# Reading a nanobody interface on an acidic carrier domain

The target is a carrier domain-containing protein from Hyphomicrobiales, and the chain shown may be only one domain of it. Carrier domains are small helical proteins that typically shuttle reaction intermediates between enzymes.

Target sequence: MTDENLFEKVVDIINGEFPENDTEISRETIAEDVIGWDSMAHVSLIAMIEEAFDVRFSGAEIVNFENVGGLFEVLKEKLSKR

The binder is a nanobody, a single antibody domain that reaches its target mainly through three loops, CDR1 to CDR3.

Starting nanobody: QVQLQESGGGLVQAGGSLRLSCAASGHTVSTLYMGWFRQAPGKEREFVGAIRAKRGRTSYADSVKDRFTISRDNAKNTVYLEMNNLKPEDTAVYYCAASSDPRGVLFLEKYYDYWGQGTQVTVSS

Here is the predicted structure of the unmutated complex.
């Protein structure tokens, strides 16, 4: 799977979790940019990504993602170690 | 409660085009996400593409990206799959599917609660 195909799948999951969002999701997107992305929704979003890609994030990783790009890079790293 | 009926399948030559329709009843297509899956003989059913509720964002499997397009006609309560530049490997039974929840992972079958009966697409070389 190419980086861009993987990123598109991550964006789809974000768009599904936050159906009221009207912005385009990019690597620079932060939670404040997206309607509904609070701390509870963040945990739910991470669980959806974990299920979709069969990976697990640590508690430290979950709370320290600065933006969508950061989440994406950690996801890529986990998929490369499989 | 939600019923889906595919139509538009048939035999087409390689390089040709075909449009499938999925008419929905019991629910409004703009409030559900809807997807297309396909199953070739002897293979597992695989994701083709889907359209999200409300804003109509779409997602596609890598194998059909840039050749297939999903659209929605809210007045007819119908979702379409336009297939261009068809290849013999696109031969399959195509299924329309719909969620009961606007949230979920589009490419995983478990998130779709309603399924049509399927329509056959055969691409000859």
């Amino acid at each position: 799977m190419t980086d861009e195909n993987l990123f598109e799948k991550v964006v789809d999951i974000i768009n599904g979790e936050f159906p009221e969002n009207d912005t385009e999701i990019s690597r620079e997107t932060i939670a404040e940019d997206v309607i509904g992305w609070d701390s509870m929704a963040h945990v739910s979003l991470i669980a959806m990504i974990e299920e979709a890609f069969d990976v697990r994030f640590s508690g430290a990783e979950i709370v320290n993602f600065e933006n969508v790009g950061g989440l994406f890079e950690v996801l890529k790293e986990k998929l490369s170690k499989r | 409660q939600v019923q889906l009926q595919e139509s538009g399948g048939g035999l087409v030559q390689a390089g040709g085009s075909l449009r499938l329709s999925c008419a929905a009843s019991g629910h409004t297509v703009s409030t559900l996400y809807m997807g297309w899956f396909r199953q070739a003989p002897g293979k597992e059913r695989e994701f083709v593409g889907a359209i999200r509720a409300k804003r109509g964002r779409t997602s596609y499997a890598d194998s059909v990206k840039d050749r297939f397009t999903i659209s929605r006609d809210n007045a007819k309560n119908t979702v379409y799959l336009e297939m261009n530049n068809l290849k013999p490997e696109d031969t399959a039974v195509y299924y329309c599917a719909a969620s009961s929840d606007p949230r979920g992972v589009l490419f995983l079958e478990k998130y779709y609660d309603y399924w049509g009966q399927g329509t056959q697409v055969t691409v000859s070389s």

Both chains are numbered sequentially from their first residue, so the nanobody numbers follow no antibody scheme.

The site on the target combines helical surface with nearby loops. It is rich in acids: Glu4, Glu8, Asp12, Glu17, Glu20, Asp22 and Glu51. Lys9 is a lone positive charge among them, and Ile13, Met48, Ala52 and Phe53 offer a nonpolar patch. In the starting model, nanobody residues Arg52, Lys65, Arg103 and Lys110 pair with acids, while CDR3 residues 105 to 108 lie along the helices.

Every structure and every binding effect described here comes from computation; none has been tested at the bench. Each mutant is compared with the baseline, the best design so far.

## Tyr111→Ala

Problem: Tyr111 sits late in the nanobody's CDR3. The mutation to alanine removes its aromatic ring and hydroxyl. What happens to binding?

Solution: The mutation is expected to reduce affinity, and the baseline stays as it is. In the baseline, Tyr111 rests against the target's Met48 and hydrogen-bonds to Glu51. The mutant has no reliably predicted placement on the target. A likely reason is that alanine is too small to replace either contact.

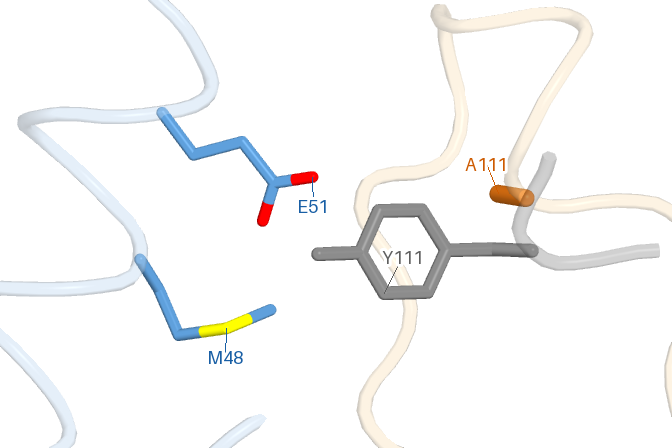
Close-up of Tyr111→Ala with target residues Met48 and Glu51; the old side chain is gray, the new one orange and the target blue. The close-ups each come from a single predicted structure, whose polar contacts are dashed; the text counts only contacts that most of the models share.

## Leu106→Thr

Problem: Leu106 lies in the middle of CDR3. Threonine is smaller and carries a hydroxyl. Does the loop gain or lose by the exchange?

Solution: Computed binding goes up, and this mutant becomes the baseline. Leu106 only lies against the target's Asp12. Thr106 keeps that contact and adds hydrogen bonds to Asp12 from both its backbone and its side chain. Neighboring Phe107 also gains contact with the target's Ile13. The inference is that a polar side chain suits an acid better than a greasy one does.

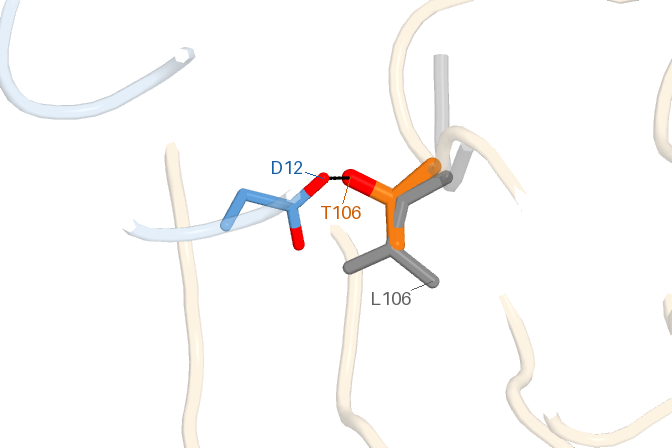
Close-up of Leu106→Thr with target residue Asp12.

## Phe107→Tyr

Problem: Next along CDR3 is Phe107. Tyrosine keeps the ring and adds one hydroxyl. Can so small a mutation matter?

Solution: The predicted effect is negative, so the baseline keeps phenylalanine. Phe107 touches the target's Lys9, Ile13 and Phe53, whereas Tyr107 keeps only Lys9. The added polar group probably fits poorly beside the nonpolar Ile13 and Phe53.

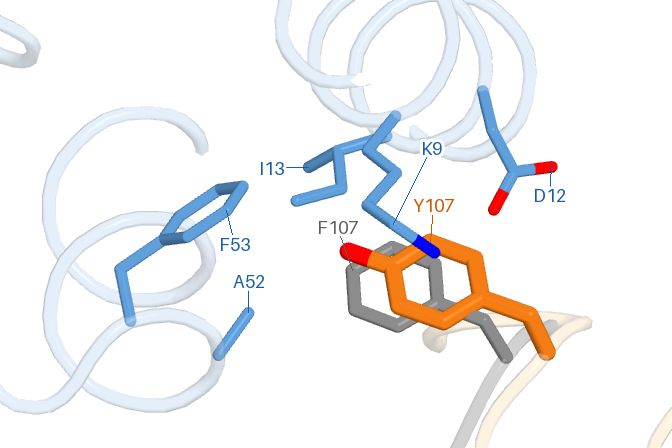
Close-up of Phe107→Tyr with target residues Lys9, Asp12, Ile13, Ala52 and Phe53.

## Lys54→Asn, Gly104→Ala, Thr106→Asn and Phe107→Lys

Problem: Four mutations arrive together, one in CDR2 and three in CDR3. Lysine 54 loses its charge, while position 107 gains one. What is the net result?

Solution: Computed binding goes down sharply, and the baseline is unchanged. At stake are the Lys54 salt bridge with the target's Glu20, Gly104's slight contact with Met48, the Thr106 hydrogen bonds to Asp12, and Phe107's contacts with Lys9, Ile13 and Phe53. No dependable binding pose emerges for the mutant, so the blame cannot be divided. Placing a lysine near the target's Lys9 may contribute, since like charges repel.

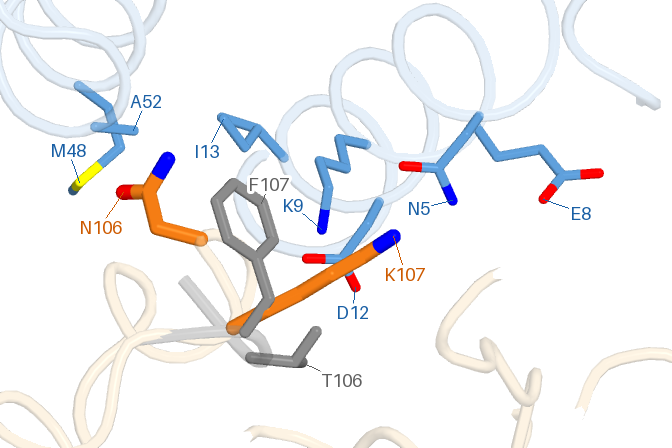
Close-up of Thr106→Asn and Phe107→Lys, laid onto the earlier design's pose, with target residues including Lys9, Asp12, Ile13 and Met48.

## Arg103→Val, Phe107→Leu, Leu108→Ala and Tyr111→Lys

Problem: All four mutations fall in CDR3. One removes a positive charge, another adds one, and two trim nonpolar side chains. Does the loop still hold?

Solution: The mutant is expected to reduce affinity by a large margin, leaving the baseline in place. There, Arg103 makes only slight contact with the target's Gly16, Phe107 covers Lys9, Ile13 and Phe53, Leu108 sits on Ala52, and Tyr111 meets Met48 and Glu51. The model finds no trustworthy arrangement for the replacements. Lost nonpolar and aromatic surface is a plausible cause, but no single mutation can be singled out.

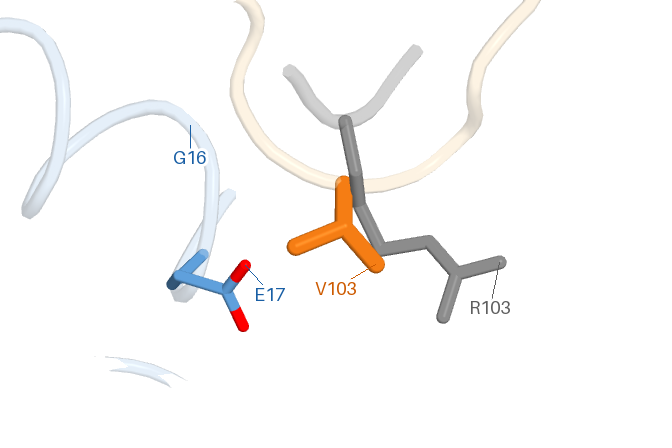
Close-up of Arg103→Val, laid onto the earlier design's pose, with target residues Gly16 and Glu17.

## Arg55→Trp, Arg57→Tyr, Phe107→Ile and Tyr111→Gly

Problem: In CDR2, two arginines become aromatic. In CDR3, two aromatics become aliphatic or vanish. Is this a fair trade?

Solution: The predicted effect is strongly negative, and the baseline stands. Its Arg55 side chain hydrogen-bonds to the target's backbone at Pro19, Glu20 and Asn21, and Arg57 does the same at Asn21 while lying against Asn15. Phe107 and Tyr111 hold the contacts already described. None of this is confidently recovered in the mutant. Removing two positive charges near acidic loops may hurt, though the CDR3 mutations are equally open to suspicion.

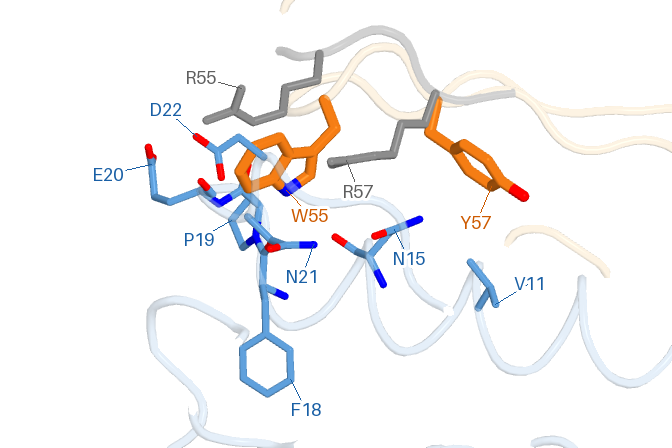
Close-up of Arg55→Trp and Arg57→Tyr, laid onto the earlier design's pose, with target residues including Asn15, Glu20, Asn21 and Asp22.

## Tyr111→Lys

Problem: The target's Glu51 is close to position 111. If lysine replaces tyrosine there, does its charge compensate for the missing ring?

Solution: Computed binding goes down, so Tyr111 remains in the baseline. Lys111 does form a salt bridge with Glu51, replacing the tyrosine's hydrogen bond, but contact with the target's Met48 disappears. The inference is that charge alone does not make up for the ring's nonpolar surface.

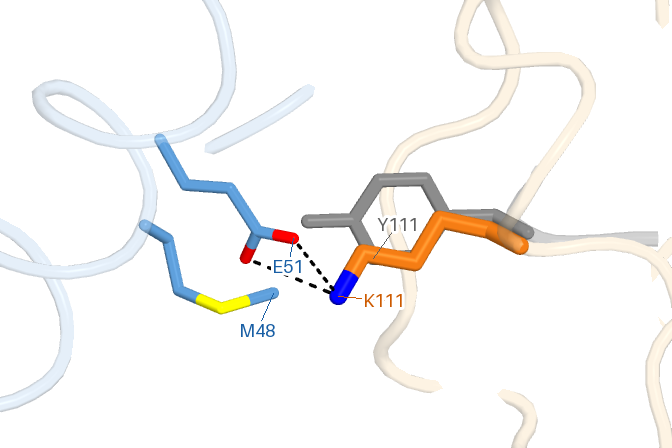
Close-up of Tyr111→Lys with target residues Met48 and Glu51.

## Lys54→His

Problem: Lys54, in CDR2, is a fully charged side chain near an acidic loop. Histidine is shorter and often neutral. How much does binding depend on the difference?

Solution: Predicted affinity is essentially unchanged, and the baseline keeps lysine. The salt bridge with the target's Glu20 is gone, with only a faint contact to Pro19 in its place. That bridge probably adds little on balance, perhaps because charged groups are also comfortable in water.

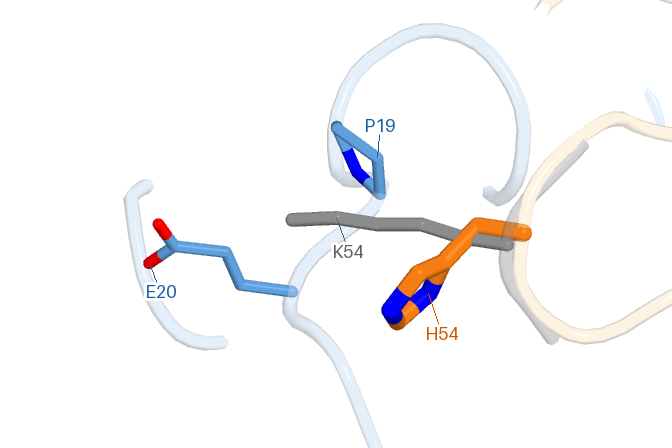
Close-up of Lys54→His with target residues Pro19 and Glu20.

## Leu108→Gly

Problem: Leu108 is a nonpolar residue in CDR3, and glycine has no side chain beyond a hydrogen. Is the leucine dispensable?

Solution: The mutation is expected to reduce affinity severely, and the baseline is retained. Leu108 rests on the target's Ala52, and the glycine mutant yields no convincing pose. Loss of nonpolar surface is the likely reason, although a single modest contact hardly accounts for so large a drop.

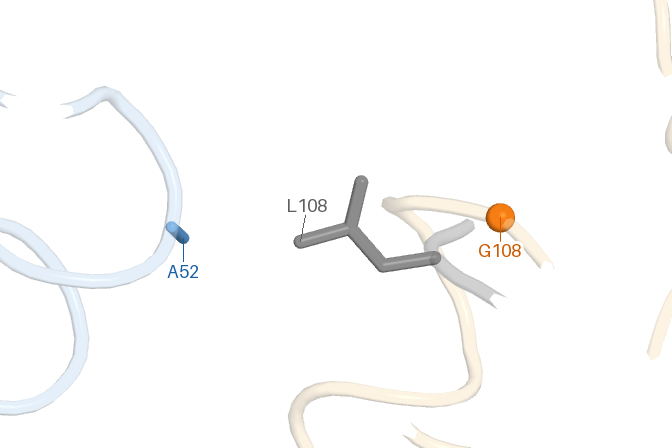
Close-up of Leu108→Gly with target residue Ala52.

## Arg57→Ser, Thr106→Ile, Leu108→Ile and Tyr111→Gly

Problem: One CDR2 mutation joins three in CDR3. Arginine gives way to a small polar residue, threonine to a greasy one, leucine to its isomer, and tyrosine to glycine. Where does this lead?

Solution: Computed binding falls steeply, and the baseline does not move. It has Arg57 on the target's Asn15 and Asn21, Thr106 bonded to Asp12, Leu108 on Ala52, and Tyr111 on Met48 and Glu51. The mutant's pose is too uncertain to show what replaces them. Losing the tyrosine ring may well matter, but the four effects cannot be separated.

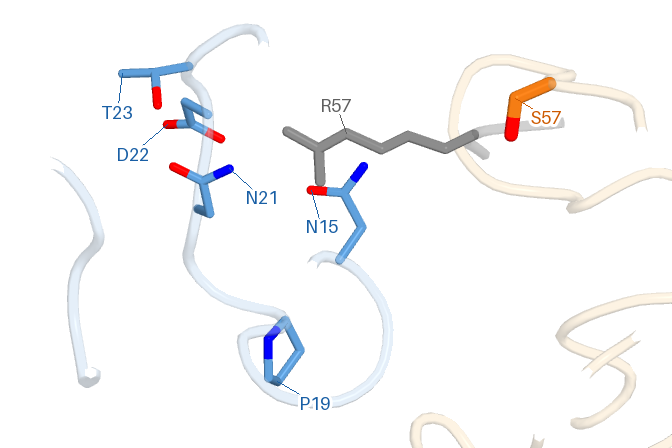
Close-up of Arg57→Ser with target residues Asn15, Pro19, Asn21, Asp22 and Thr23.

## Ser59→Asn

Problem: Ser59 lies at the far end of CDR2. Asparagine is also polar and uncharged, but longer. Does the extra reach count?

Solution: The predicted effect is positive, and the mutant becomes the new baseline. Ser59 has only a marginal contact with the target's Asp12, while Asn59 lies against Lys9 and hydrogen-bonds to it. Nearby, the Tyr60 backbone gains a hydrogen bond to the target's Asn5, and the Asp62 side chain gains one to the backbone of Thr2. The larger polar side chain probably accounts for the new contact with Lys9.

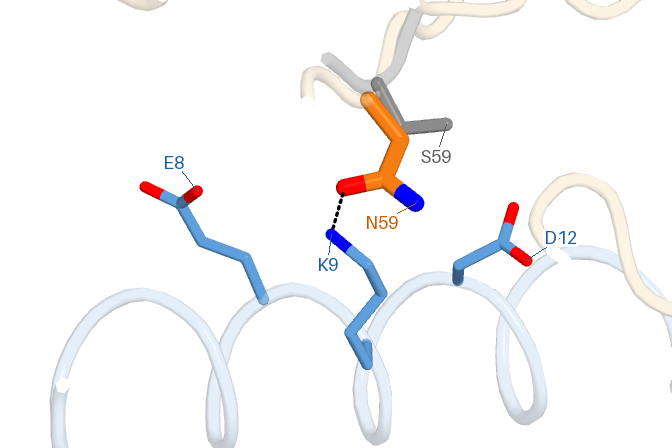
Close-up of Ser59→Asn with target residues Glu8, Lys9 and Asp12.

## Arg57→Lys

Problem: This mutation in CDR2 preserves the positive charge and changes only the group that carries it. Are the two residues interchangeable here?

Solution: Computed binding goes down, so Arg57 stays in the baseline. Yet Lys57 keeps its contact with the target's Asn15 and its hydrogen bond to the Asn21 backbone, and even adds a hydrogen bond to Asn15. Asn59 gains one to Asp12, while Arg55 loses contact with Asn21. These contacts do not readily explain the decline.

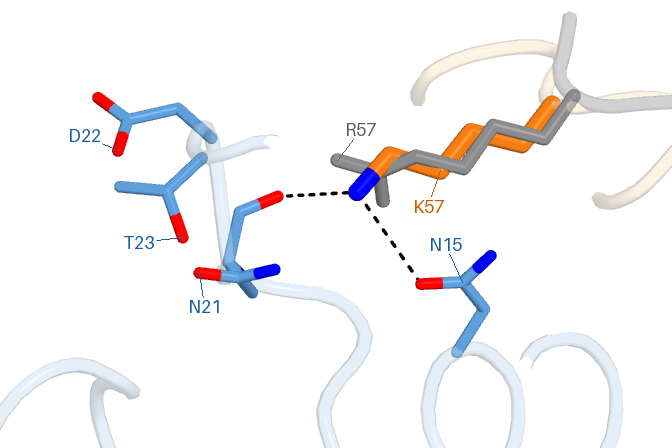
Close-up of Arg57→Lys with target residues Asn15, Asn21, Asp22 and Thr23.

## Arg57→Tyr

Problem: Now the same position receives an aromatic, uncharged side chain. Is a ring more welcome than a lysine?

Solution: This mutation too is expected to reduce affinity, and the baseline holds. Tyr57 preserves the contacts with the target's Asn15 and the Asn21 backbone. The losses are elsewhere: Arg55 gives up its hydrogen bond to the Glu20 backbone and its contact with Asn21, and Lys110 loses some contact with Glu51. Phe107 gains contact with Asp12. Weakened neighbors may explain the result better than residue 57 itself.

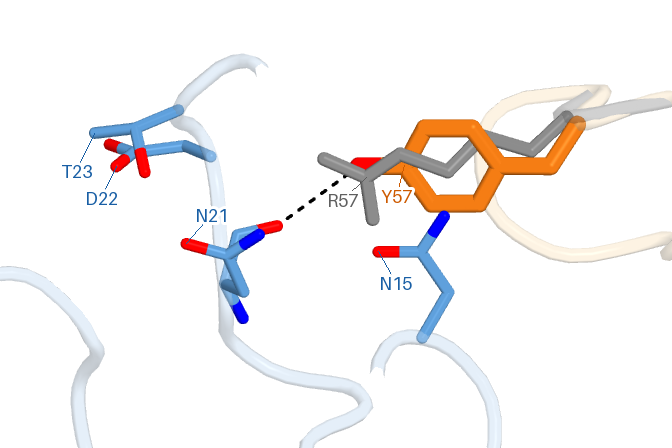
Close-up of Arg57→Tyr with target residues Asn15, Asn21, Asp22 and Thr23.

## Val29→Ile, Arg55→Lys, Arg57→His and Asp101→Ser

Problem: These four mutations span all three loops: Val29 in CDR1, Arg55 and Arg57 in CDR2, and Asp101 in CDR3. What do they do in combination?

Solution: Computed binding goes up, and the mutant becomes the baseline. Arg55's hydrogen bonds to the target's Glu20 and Asn21 backbone give way to a Lys55 salt bridge with Asp22 and contact with Glu20. His57 stays against Asn15 but loses the bond to Asn21. Residues 29 and 101 have no steady contact with the target before or after. The new charge pairing is a reasonable candidate for the gain, but nothing isolates it.

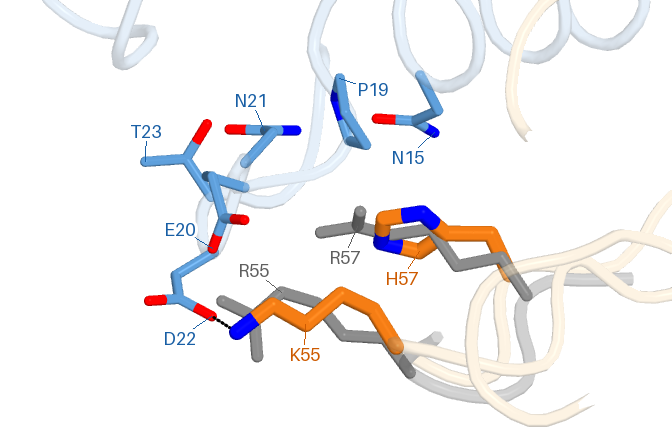
Close-up of Arg55→Lys and Arg57→His with target residues Asn15, Pro19, Glu20, Asn21, Asp22 and Thr23.

## Phe107→His

Problem: Histidine keeps an aromatic ring at position 107 but makes it smaller and more polar. Will that do?

Solution: The predicted effect is negative, and Phe107 remains in the baseline. His107 still touches the target's Lys9 and Phe53 but loses Ile13. Lys55 also loses its salt bridge with Asp22, while the nanobody's Phe47 gains contact with Lys9. As with tyrosine here, added polarity is a likely handicap beside nonpolar Ile13.

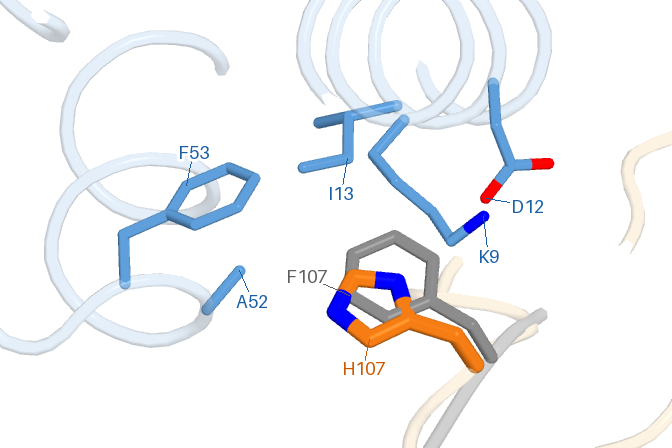
Close-up of Phe107→His with target residues Lys9, Asp12, Ile13, Ala52 and Phe53.

## Lys54→Pro, Lys55→Arg, Arg103→Ile and Tyr111→Phe

Problem: Two mutations fall in CDR2, including a return to arginine at position 55, and two in CDR3. Charges disappear at 54 and 103, and the tyrosine loses only its hydroxyl. Can the interface absorb all this?

Solution: The mutant is expected to reduce affinity greatly, and the baseline survives. It pairs Lys54 with the target's Glu20, Lys55 with Asp22, and Arg103 with Glu17, with a further Arg103 hydrogen bond to Ser44. Tyr111 holds Met48 and Glu51. The mutant's placement cannot be trusted. Lost charge pairing is a fair suspicion, but the individual shares remain unknown.

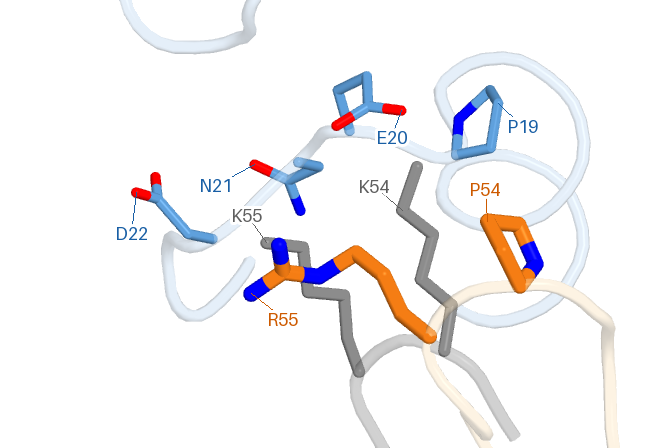
Close-up of Lys55→Arg and Lys54→Pro, laid onto the earlier design's pose, with target residues Pro19, Glu20, Asn21 and Asp22.

## The best design

The best design is the last baseline, which carries Val29→Ile, Arg55→Lys, Arg57→His, Ser59→Asn, Asp101→Ser and Leu106→Thr. Its predicted binding is far better than the starting nanobody's, and its modelled interface is confident.

Final nanobody: QVQLQESGGGLVQAGGSLRLSCAASGHTISTLYMGWFRQAPGKEREFVGAIRAKKGHTNYADSVKDRFTISRDNAKNTVYLEMNNLKPEDTAVYYCAASSSPRGVTFLEKYYDYWGQGTQVTVSS

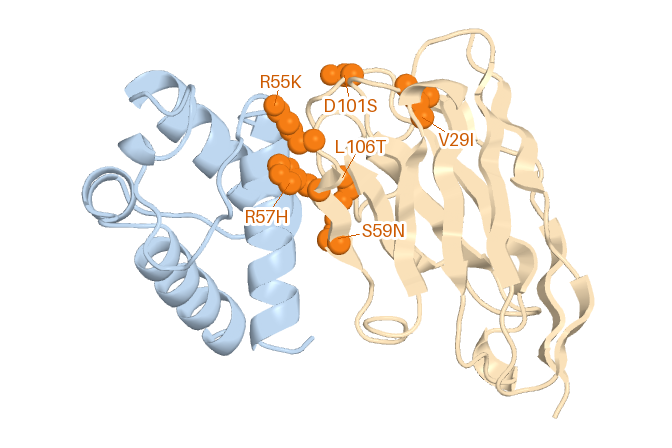
The whole final complex, with the target pale blue, the binder pale orange, and the side chains that differ from the start shown as orange spheres.

## What this target wants from a binder

The predictions favor a nonpolar and aromatic CDR3 core framed by positive charges. Position 107 favors phenylalanine against the target's Lys9, Ile13 and Phe53; tyrosine and histidine each look worse alone. Position 108 needs a nonpolar side chain over Ala52, and glycine is the mutation to avoid. Position 111 favors tyrosine, which serves both Met48 and Glu51, where alanine and lysine both fall short.

Polar side chains suit two other places. Threonine at 106 answers Asp12, and asparagine at 59 reaches Lys9; each is predicted to help on its own.

Around this core, the model pairs Arg52 with Asp12, Lys65 with Glu8, Arg103 with Glu17 and Lys110 with Glu51. Positions 52, 65 and 110 are never varied, and 103 changes only in groups, so their importance is inferred from contacts. Not every charge counts equally: Lys54 can become histidine with little predicted cost.

Positions 55 and 57 call for caution. Lysine at 55 and histidine at 57 appear in a favorable combination, but neither is tested alone. At 57, lysine and tyrosine each look worse than arginine in the earlier baseline. Finally, the predictions disfavor every mutant that disturbs several contact residues of CDR3 at once.